Recognition of a ferric uptake regulation protein by an antibody Fv

The target is the ferric uptake regulation protein of Litorivicinus lipolyticus: MGKSEHSRIASLYRLRETLRQAEQNSGMSDWPLAEKVVYAIVGHAQHEGALLSVAEVESHVLLGDFSRATIYRALDGLKVRGAIKSTIDPDDGRVHRLSLAD

The starting binder is an antibody Fv with heavy and light variable domains: VH: QVQLQQSRAELARPGASVKMSCKASGYTFTDYSMQWVKQRPGQALEWIGYIIPENGSTKNNQKFKDKATLTADKSSSTAYMQLSSLTSDDSAVYYCARMTETEDYWGQGTTLTVSS VL: DIVLTQSPAILSVTPGDSVSLSCRASQSVGRKLHWYQQRSHESPRLLITYGSNSVSGIPSRFSGNGSGTDFTLNINSVETEDFGMYFCQQNYSSNWTFGGGTKLEIK

In silico complex, binder last:
């Protein structure tokens, strides 16, 4: 069964409802949007066995609509709330890796 | 806004020790390493080492391992460098810097003059 | 230690000229080579990271290229505020080093 324009719009609506519920269940519905997206990016990468650098997060496709300044404010906000932490990369002293805080 | 404010110029005699400071503001101090760099008048920059304020671990240029001691105080967001057994070769400007993949922030420098 | 050799030591130019500054490493540093500007009586200012990556707030007339052992900083149409010292720096080895510098001065 092929997709119609109506069917695609209905699917987008359902995805937004699911996302809102997931954010509410995680206690993050009041977070700025950029913080929600950054947190999800860091957490997903970590679940897949990777610690993204600050630069890798900044260039992530899901953050393409945000300015660099907004992304860095989101990183700082998440660190202030204790949601993420950073560590120095053992192979490059300029690189700081991001993970969820315990 | 990230700022690194360094302590005042120092005048010291040979054989003495000095401890200079670098106070960080505008970011979470424990999330980044702090670099220290030496520059003698008219000369190139020399990397001294860095400290990781979260756990106090350091990495030093071999040349400075017995000269410079790096410490940090998390409660005041301040990094310190102590220089011991001073000689005239230690007369220089000393910088602290936060260096990342994409940007740096540098302190204004602390001038040390060692004279007899 | 990895020695970074910069050339020329002094480069005298007129505002509006385009110039290239060289940094040569004694062994490969991959892309872990960074460029700094230092004006008289100022702290160093990062211009280029990892050989060629732009830095926020740096005018687009500054660009870098190279990898391994040979690196170049390009300044397209030098402006009066560009005069000063330029240093390269590597963080490939555990002992980070700077080059000796190139002085860019007005002709």
């Amino acid at each position: 069964m092929g997709k119609s324009e109506h069917s695609r719009i209905a699917s987008l609506y359902r995805l937004r409802e699911t996302l809102r519920q997931a954010e509410q269940n995680s206690g993050m519905s009041d977070w700025p949007l950029a913080e929600k997206v950054v947190y999800a990016i860091v957490g997903h990468a970590q679940h897949e066995g990777a610690l993204l650098s600050v630069a890798e997060v900044e260039s992530h496709v899901l953050l393409g609509d945000f300015s660099r300044a907004t992304i860095y404010r989101a990183l700082d906000g998440l660190k202030v709330r204790g949601a993420i932490k950073s560590t120095i990369d053992p192979d490059d002293g300029r690189v700081h890796r991001l993970s969820l805080a315990d | 806004q990230v700022q690194l404010q360094q302590s005042r110029a120092e005048l010291a005699r040979p054989g003495a020790s000095v401890k200079m400071s670098c106070k960080a503001s505008g970011y979470t101090f424990t999330d980044y390493s702090m670099q220290w760099v030496k520059q003698r008048p008219g000369q190139a920059l020399e990397w001294i080492g860095y400290i990781i304020p979260e756990n106090g671990s350091t990495k030093n240029n071999q040349k400075f391992k017995d000269k410079a001691t790096l410490t940090a105080d998390k409660s005041s967001s301040t990094a310190y460098m102590q220089l011991s057994s001073l000689t005239s070769d230690d007369s220089a400007v000393y910088y602290c810097a936060r260096m990342t993949e994409t940007e740096d922030y540098w302190g204004q420098g602390t001038t040390l003059t060692v004279s007899s | 230690d990895i020695v970074l050799t910069q050339s020329p030591a002094i480069l005298s130019v007129t505002p509006g000229d385009s110039v290239s500054l060289s940094c040569r490493a004694s062994q490969s540093v991959g892309r872990k080579l960074h460029w700094y500007q230092q004006r008289s009586h100022e702290s160093p200012r990062l211009l280029i990271t990892y050989g060629s990556n732009s830095v926020s707030g740096i005018p687009s007339r500054f660009s870098g290229n190279g990898s391994g052992t040979d690196f170049t900083l390009n300044i397209n149409s030098v402006e009066t505020e560009d005069f000063g010292m330029y240093f390269c720096q590597q963080n490939y080895s555990s002992n980070w080093t700077f080059g000796g510098g190139t002085k860019l001065e007005i002709k």

The site centres on a target loop running from Pro90 to Val95, flanked by the strand residues Ile88 and His96 and by helices bearing Ala55, Arg68 and Tyr72. In the starting complex, target Arg94 reaches between the antibody domains. It forms a salt bridge with heavy Asp104, lies against heavy Met99 and hydrogen bonds to light His34, Tyr36 and Gln89. Nearby, target Asp92 pairs with light Lys32.

All structures and binding effects described here are computed, and none has been measured. Antibody residues are labelled heavy or light and numbered sequentially along each chain. Each variant is compared with the baseline, the best design up to that point.

The first variant carries light N95P, in CDR-L3, where the asparagine has no lasting contact with the target. The mutation is predicted to stabilize the complex, and it enters the baseline. Proline makes no lasting contact either, but the interface shifts. Heavy Ser33 now meets target Gly93, and the backbone of heavy Asp31 bonds to target His96 instead of Ser86. Hydrogen bonds from heavy Tyr32 to target Lys79 and from heavy Thr102 to target Arg68 are lost. Proline restricts the backbone, so it may act indirectly by settling the shape of CDR-L3.

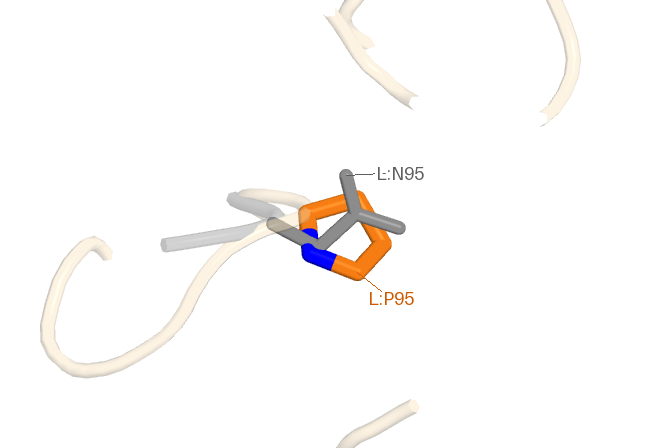
Light N95P, with the earlier binder laid onto the new pose, the old side chain in gray and the new in orange; target residues, blue in close-ups, are too distant to appear here. In every panel, a dashed line is a polar contact in that particular model; some don't hold up in repeat predictions, and the text doesn't count them.

Heavy D31N removes the charge from a CDR-H1 residue whose backbone hydrogen bonds to target His96. Computed binding is essentially unchanged, and the baseline keeps aspartate. Asparagine makes the same bond, as is reasonable for a contact that uses the main chain.

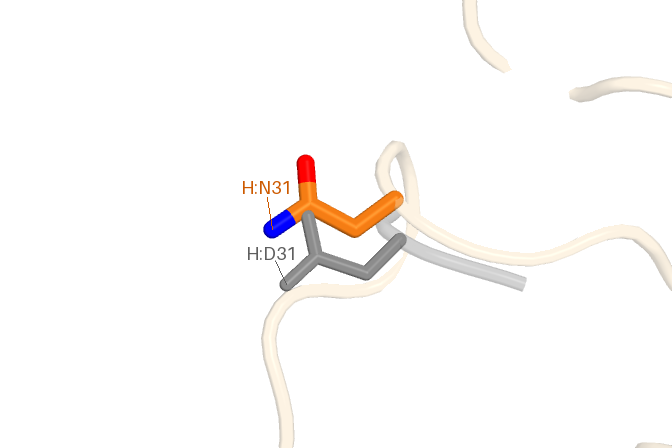
Heavy D31N, with no target residue near enough to be drawn.

In CDR-H2, heavy K59M replaces a lysine that donates a hydrogen bond to the backbone of target Asp91. The predicted stability stays about the same, so the mutation is set aside. Methionine only grazes target Pro90 and Asp91, and heavy Tyr50 loses its bond to the Pro90 backbone. These hydrogen bonds seem to be worth little, perhaps because water can satisfy the same groups.

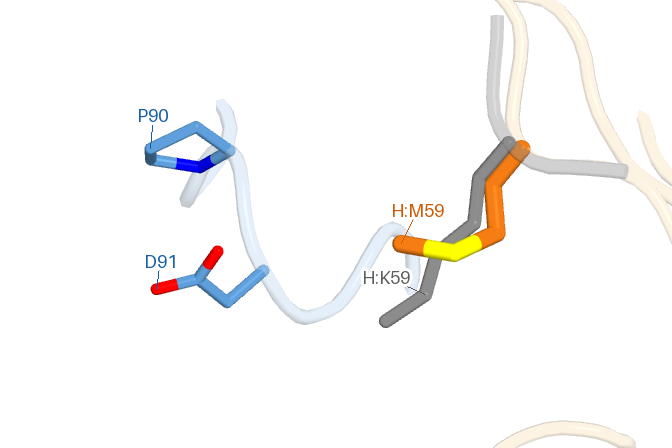
Heavy K59M beside target Pro90 and Asp91.

Heavy T100S trims a methyl group from a CDR-H3 residue that holds target Arg94 through a backbone hydrogen bond. Computed binding holds level, and threonine stays. Serine preserves the bond, while light Trp96 comes to rest against target Gly93. The methyl group appears dispensable.

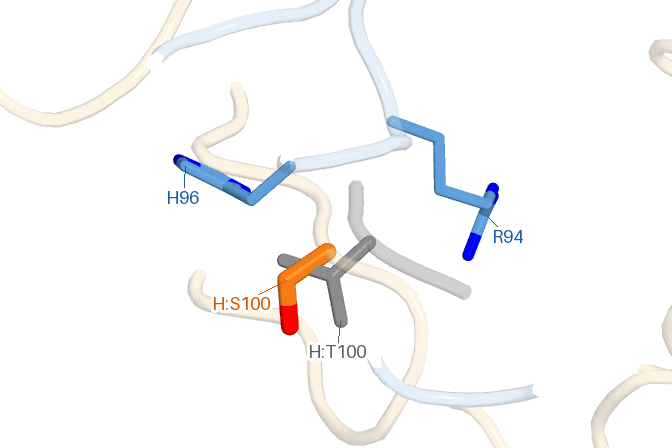
Heavy T100S with target Arg94 and His96.

Heavy Y32W enlarges the CDR-H1 ring that lies against target His96. This mutation is predicted to destabilize the complex and is not kept. Tryptophan still touches His96 and also reaches target Val54, and the light chain gains contacts with target Asp92 and Gly93. However, heavy Ser33 no longer packs against Gly93, and heavy Tyr50 loses its bonds to the target backbone at Pro90 and Gly93. The larger ring probably fits only by disturbing the heavy chain's hold on the loop.

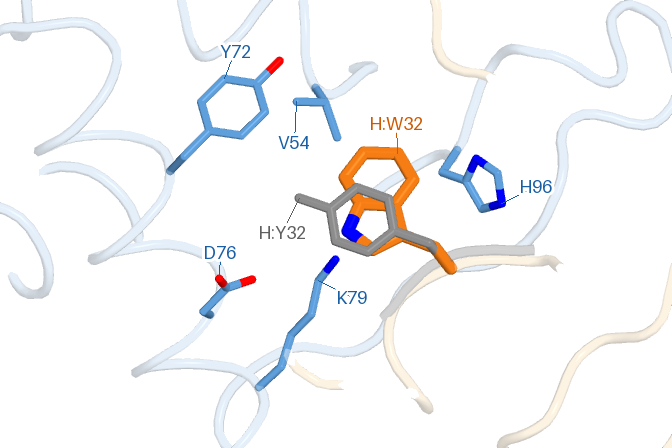
Heavy Y32W, with the earlier binder laid onto the new pose, among target Val54, Tyr72, Asp76, Lys79 and His96.

Heavy T102E puts an acid in CDR-H3, where threonine rests against target Tyr72. There is no appreciable change in computed binding, and the baseline stands. Glutamate rests against the same ring and finds no partner for its charge.

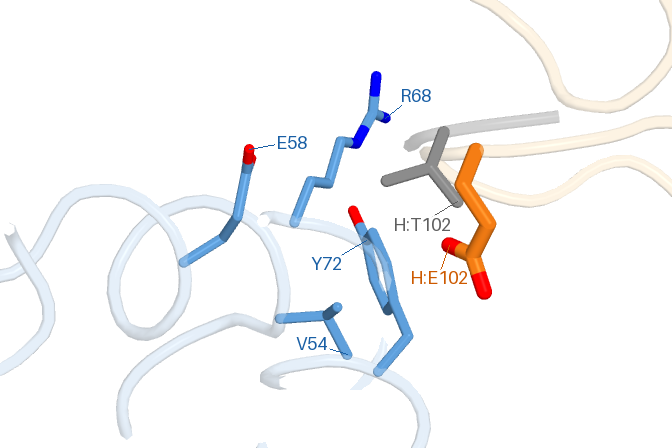
Heavy T102E with target Val54, Glu58, Arg68 and Tyr72.

Heavy T102R gives the opposite charge to the same position beside target Tyr72. Computed binding goes up, and the mutation joins light N95P in the baseline. Arginine lies along target Val54 and Tyr72 and forms a salt bridge with Asp76. Light Asn53 gains hydrogen bonds to target Glu58 and Arg68, although heavy Glu101 loses its contacts with target Ala55 and heavy Tyr50 its bond to target Pro90. Since glutamate carries no evident penalty here, a general preference for positive charge is an incomplete explanation. More likely, arginine combines the length to cover a nonpolar patch with a tip that reaches a particular carboxylate.

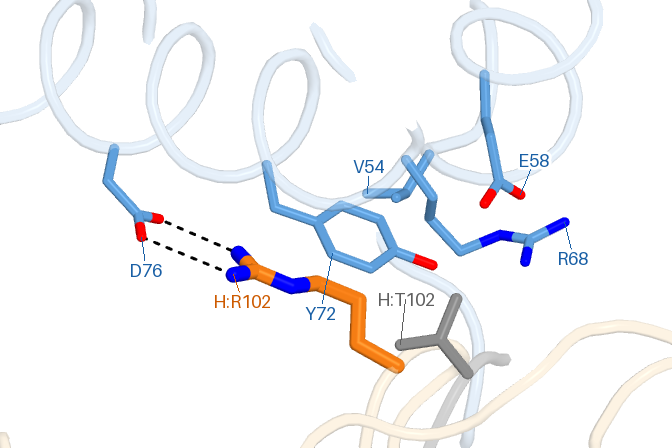
Heavy T102R with target Val54, Glu58, Arg68, Tyr72 and Asp76.

Heavy Y32K exchanges the ring on target His96 for a flexible, positively charged chain. Computed binding goes down sharply, and tyrosine is retained. Lysine still touches His96, but its charge sits close to target Lys79. Heavy Arg102 also loses its salt bridge to target Asp76 and its contact with Val54. Repulsion and the loss of the ring plausibly unsettle this whole corner of the interface.

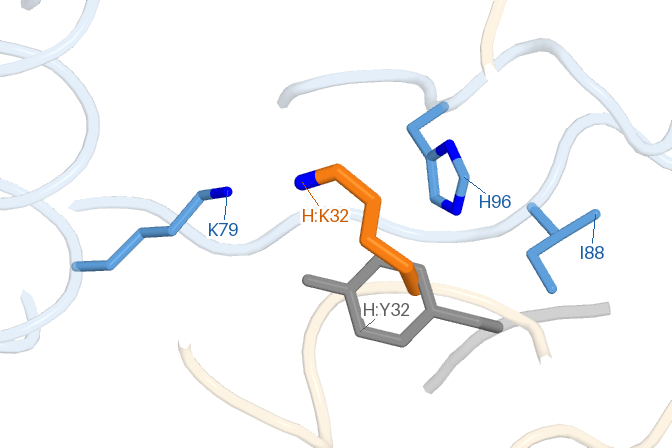
Heavy Y32K with target Lys79, Ile88 and His96.

In CDR-H2, heavy I52Y replaces an isoleucine that makes a nonpolar contact with target Ile88. The complex is predicted to be less stable, so the baseline keeps isoleucine. Tyrosine touches target Ile88, Pro90 and Gly93 and hydrogen bonds to the backbone of Asp89 and Pro90, while heavy Lys59 loses its bond to target Asp91. The richer contacts do not explain the decline, though fitting the larger side chain may carry a hidden cost.

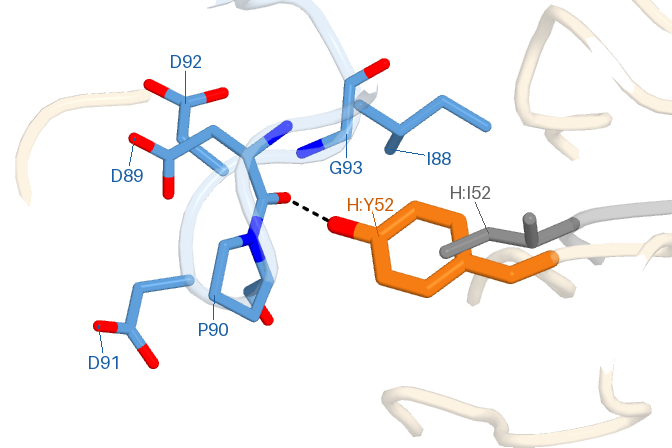
Heavy I52Y beside the target segment from Ile88 to Gly93.

Heavy E101K reverses a charge in CDR-H3. The glutamate hydrogen bonds to the backbone of target Val54, pairs main chain to main chain with Arg94, and lies against Arg94 and Val95. The mutation is predicted to destabilize the complex greatly and is discarded. The variant cannot be placed reliably on the target, so its contacts are unknown. A likely cause is that lysine cannot accept a hydrogen bond from a backbone amide as a carboxylate does.

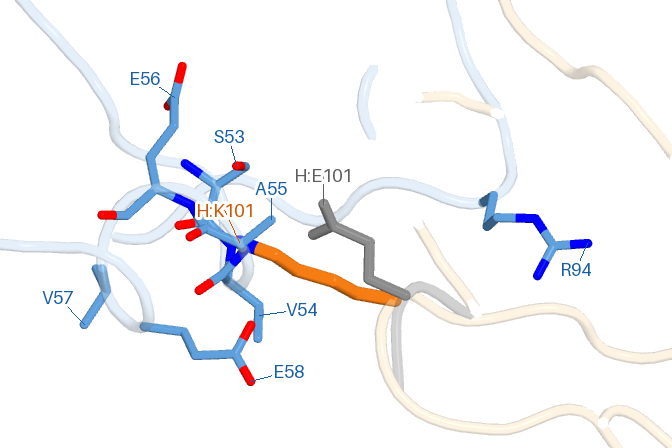
Heavy E101K, laid onto the baseline's pose, with target Ser53 to Glu58 and Arg94.

Heavy E101Q keeps the shape of that glutamate, between target Val54 and Arg94, but makes it neutral. Computed binding falls steeply, and glutamate stays. Again no dependable binding geometry emerges. Glutamine can still accept hydrogen bonds, which suggests that the charge itself matters, perhaps by strengthening the bond to the target backbone.

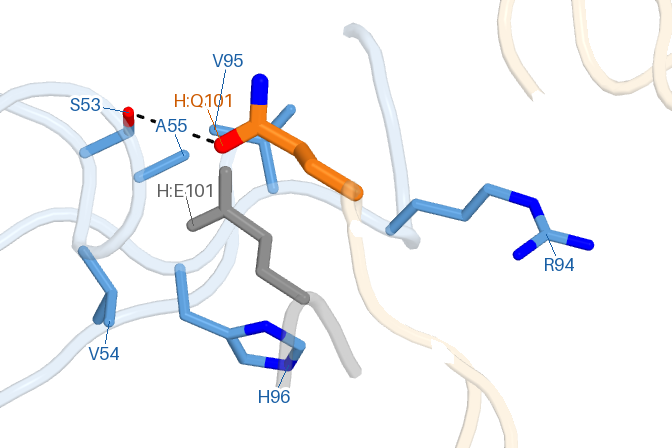
Heavy E101Q with target Ser53 to Ala55 and Arg94 to His96.

Heavy E101M puts a nonpolar chain of similar length where glutamate meets target Val54, Arg94 and Val95. The predicted loss of stability is large, and the baseline is unchanged. The arrangement of this complex is also uncertain. With lysine, glutamine and methionine all falling far short, the simplest inference is that the position needs its carboxylate and that packing cannot substitute.

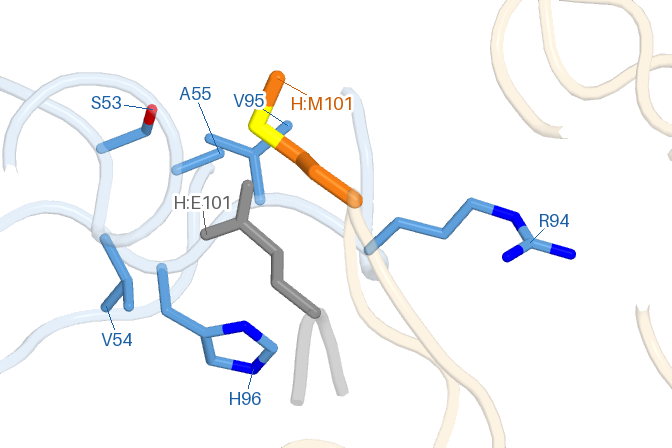
Heavy E101M with target Ser53 to Ala55 and Arg94 to His96.

Light N91H, in CDR-L3, replaces an asparagine that hydrogen bonds to target Asp92. The mutation is predicted to stabilize the complex and is carried forward with light N95P and heavy T102R. Histidine keeps the bond and also packs against target Asp92 and Arg94, while heavy Glu101 regains its bond to the backbone of target Ala55. The imidazole probably helps by doing the amide's polar job while offering the loop a broader surface.

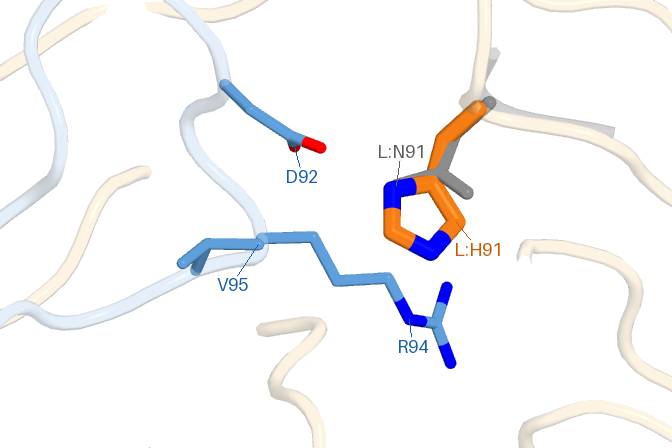
Light N91H with target Asp92, Arg94 and Val95.

In CDR-L2, light S54R replaces a serine that hydrogen bonds to target Arg68. Computed binding hardly moves, and serine remains. The new arginine bonds to Arg68 through its backbone, which may let the two positive side chains stay apart.

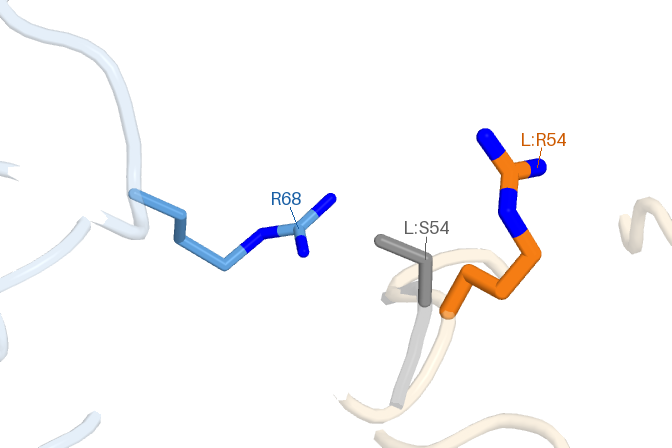
Light S54R beside target Arg68.

Light K32R changes the CDR-L1 residue that forms a salt bridge with target Asp92. The predicted effect is neutral, and the mutation is not adopted. Arginine keeps the bridge but also approaches the like charge of target Arg97, which may offset any benefit from its larger charged group.

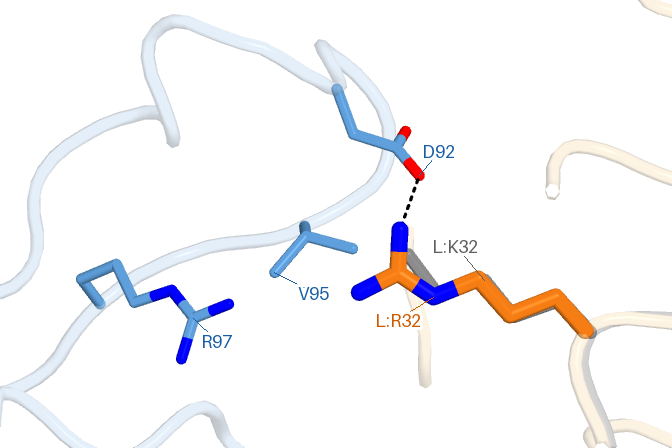
Light K32R with target Asp92, Val95 and Arg97.

Heavy R102G removes the side chain that covers target Val54 and Tyr72 and pairs with Asp76. Computed binding goes down, so arginine stays. Glycine scarcely reaches Tyr72, and the salt bridge is gone. Light Asn53 also lets go of target Arg68, and gains elsewhere, such as a bond from heavy Glu101 to target Ser53, do not compensate. The result supports a direct contribution from the arginine side chain, although glycine may also loosen CDR-H3.

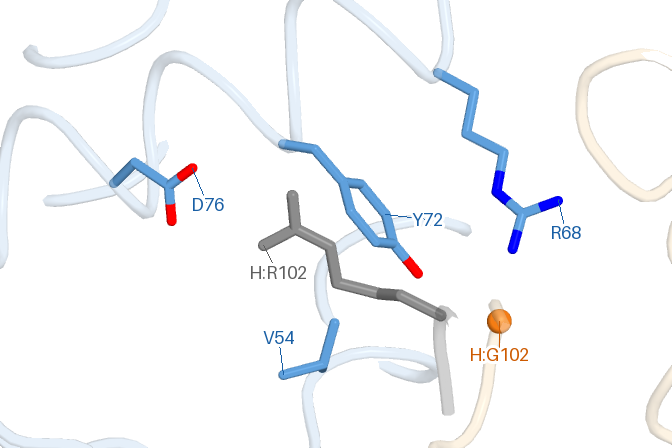
Heavy R102G with target Val54, Arg68, Tyr72 and Asp76.

Light S54K substitutes lysine for the serine bonded to target Arg68. The complex is predicted to be about as stable as before, and the baseline stands. Like arginine at this position, lysine bonds to Arg68 through its backbone, so the serine hydroxyl seems unnecessary.

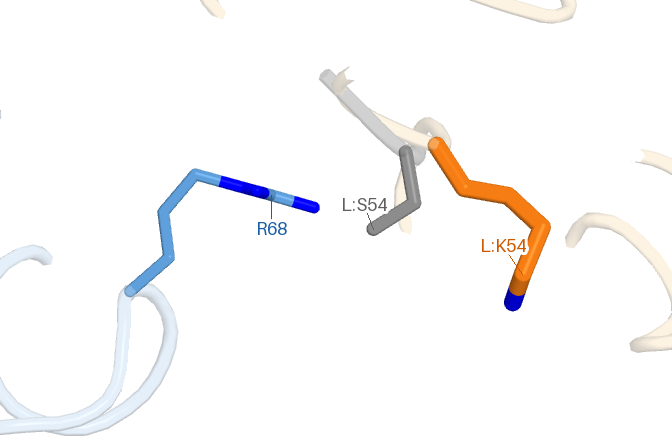
Light S54K beside target Arg68.

Heavy Y32F takes the hydroxyl off the ring that lies on target His96. Computed binding is about the same, and tyrosine is kept. Phenylalanine makes the same contact. Set beside the losses with tryptophan and lysine, this suggests that the position suits an uncharged six-membered ring, with or without a hydroxyl.

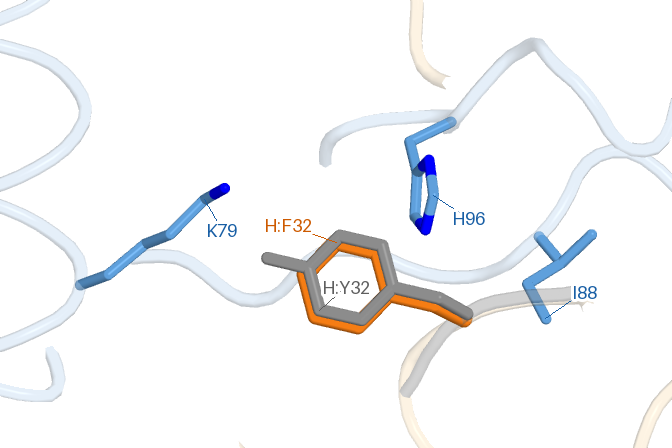
Heavy Y32F with target Lys79, Ile88 and His96.

The best design overall combines heavy T102R with light N91H/N95P. It is predicted to bind far better than the starting antibody, and its interface is modelled with confidence.

Its sequence is: VH: QVQLQQSRAELARPGASVKMSCKASGYTFTDYSMQWVKQRPGQALEWIGYIIPENGSTKNNQKFKDKATLTADKSSSTAYMQLSSLTSDDSAVYYCARMTEREDYWGQGTTLTVSS VL: DIVLTQSPAILSVTPGDSVSLSCRASQSVGRKLHWYQQRSHESPRLLITYGSNSVSGIPSRFSGNGSGTDFTLNINSVETEDFGMYFCQQHYSSPWTFGGGTKLEIK

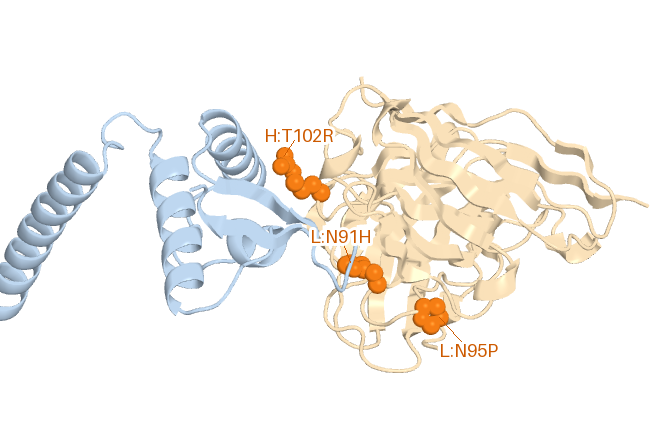
The whole final complex, with the target in pale blue, the binder in pale orange and the side chains of heavy T102R and light N91H/N95P as orange spheres.

Against this target, the predictions favor a binder that encloses the loop bearing Asp92 and Arg94. Target Arg94 is met by an acid at heavy 104, hydrogen bonds from light Tyr36, light Gln89 and the CDR-H3 backbone, and packing from heavy Met99 and light His34 and Trp96. These side chains are never varied, so their importance rests on the modelled structure alone. Target Asp92 is served by lysine or arginine at light 32 and by histidine at light 91, which both bonds and packs. Proline is favored at light 95, even without a steady contact of its own.

Toward the helices, the strongest predicted requirement is glutamate at heavy 101, bonded to the backbone of target Val54 and Ala55. Beside it, heavy 102 does best with an arginine that lies along target Val54 and Tyr72 and reaches Asp76. On the strands, the predictions favor tyrosine or phenylalanine at heavy 32 against target His96, and isoleucine at heavy 52 against target Ile88. Heavy 31, 59 and 100 and light 54 tolerate the substitutions tried but gain nothing from them. The changes to avoid are neutralizing or reversing the charge at heavy 101, stripping the side chain from heavy 102, placing a positive charge at heavy 32 near target Lys79, and adding bulk at heavy 32 or 52, where new contacts come with lower computed binding.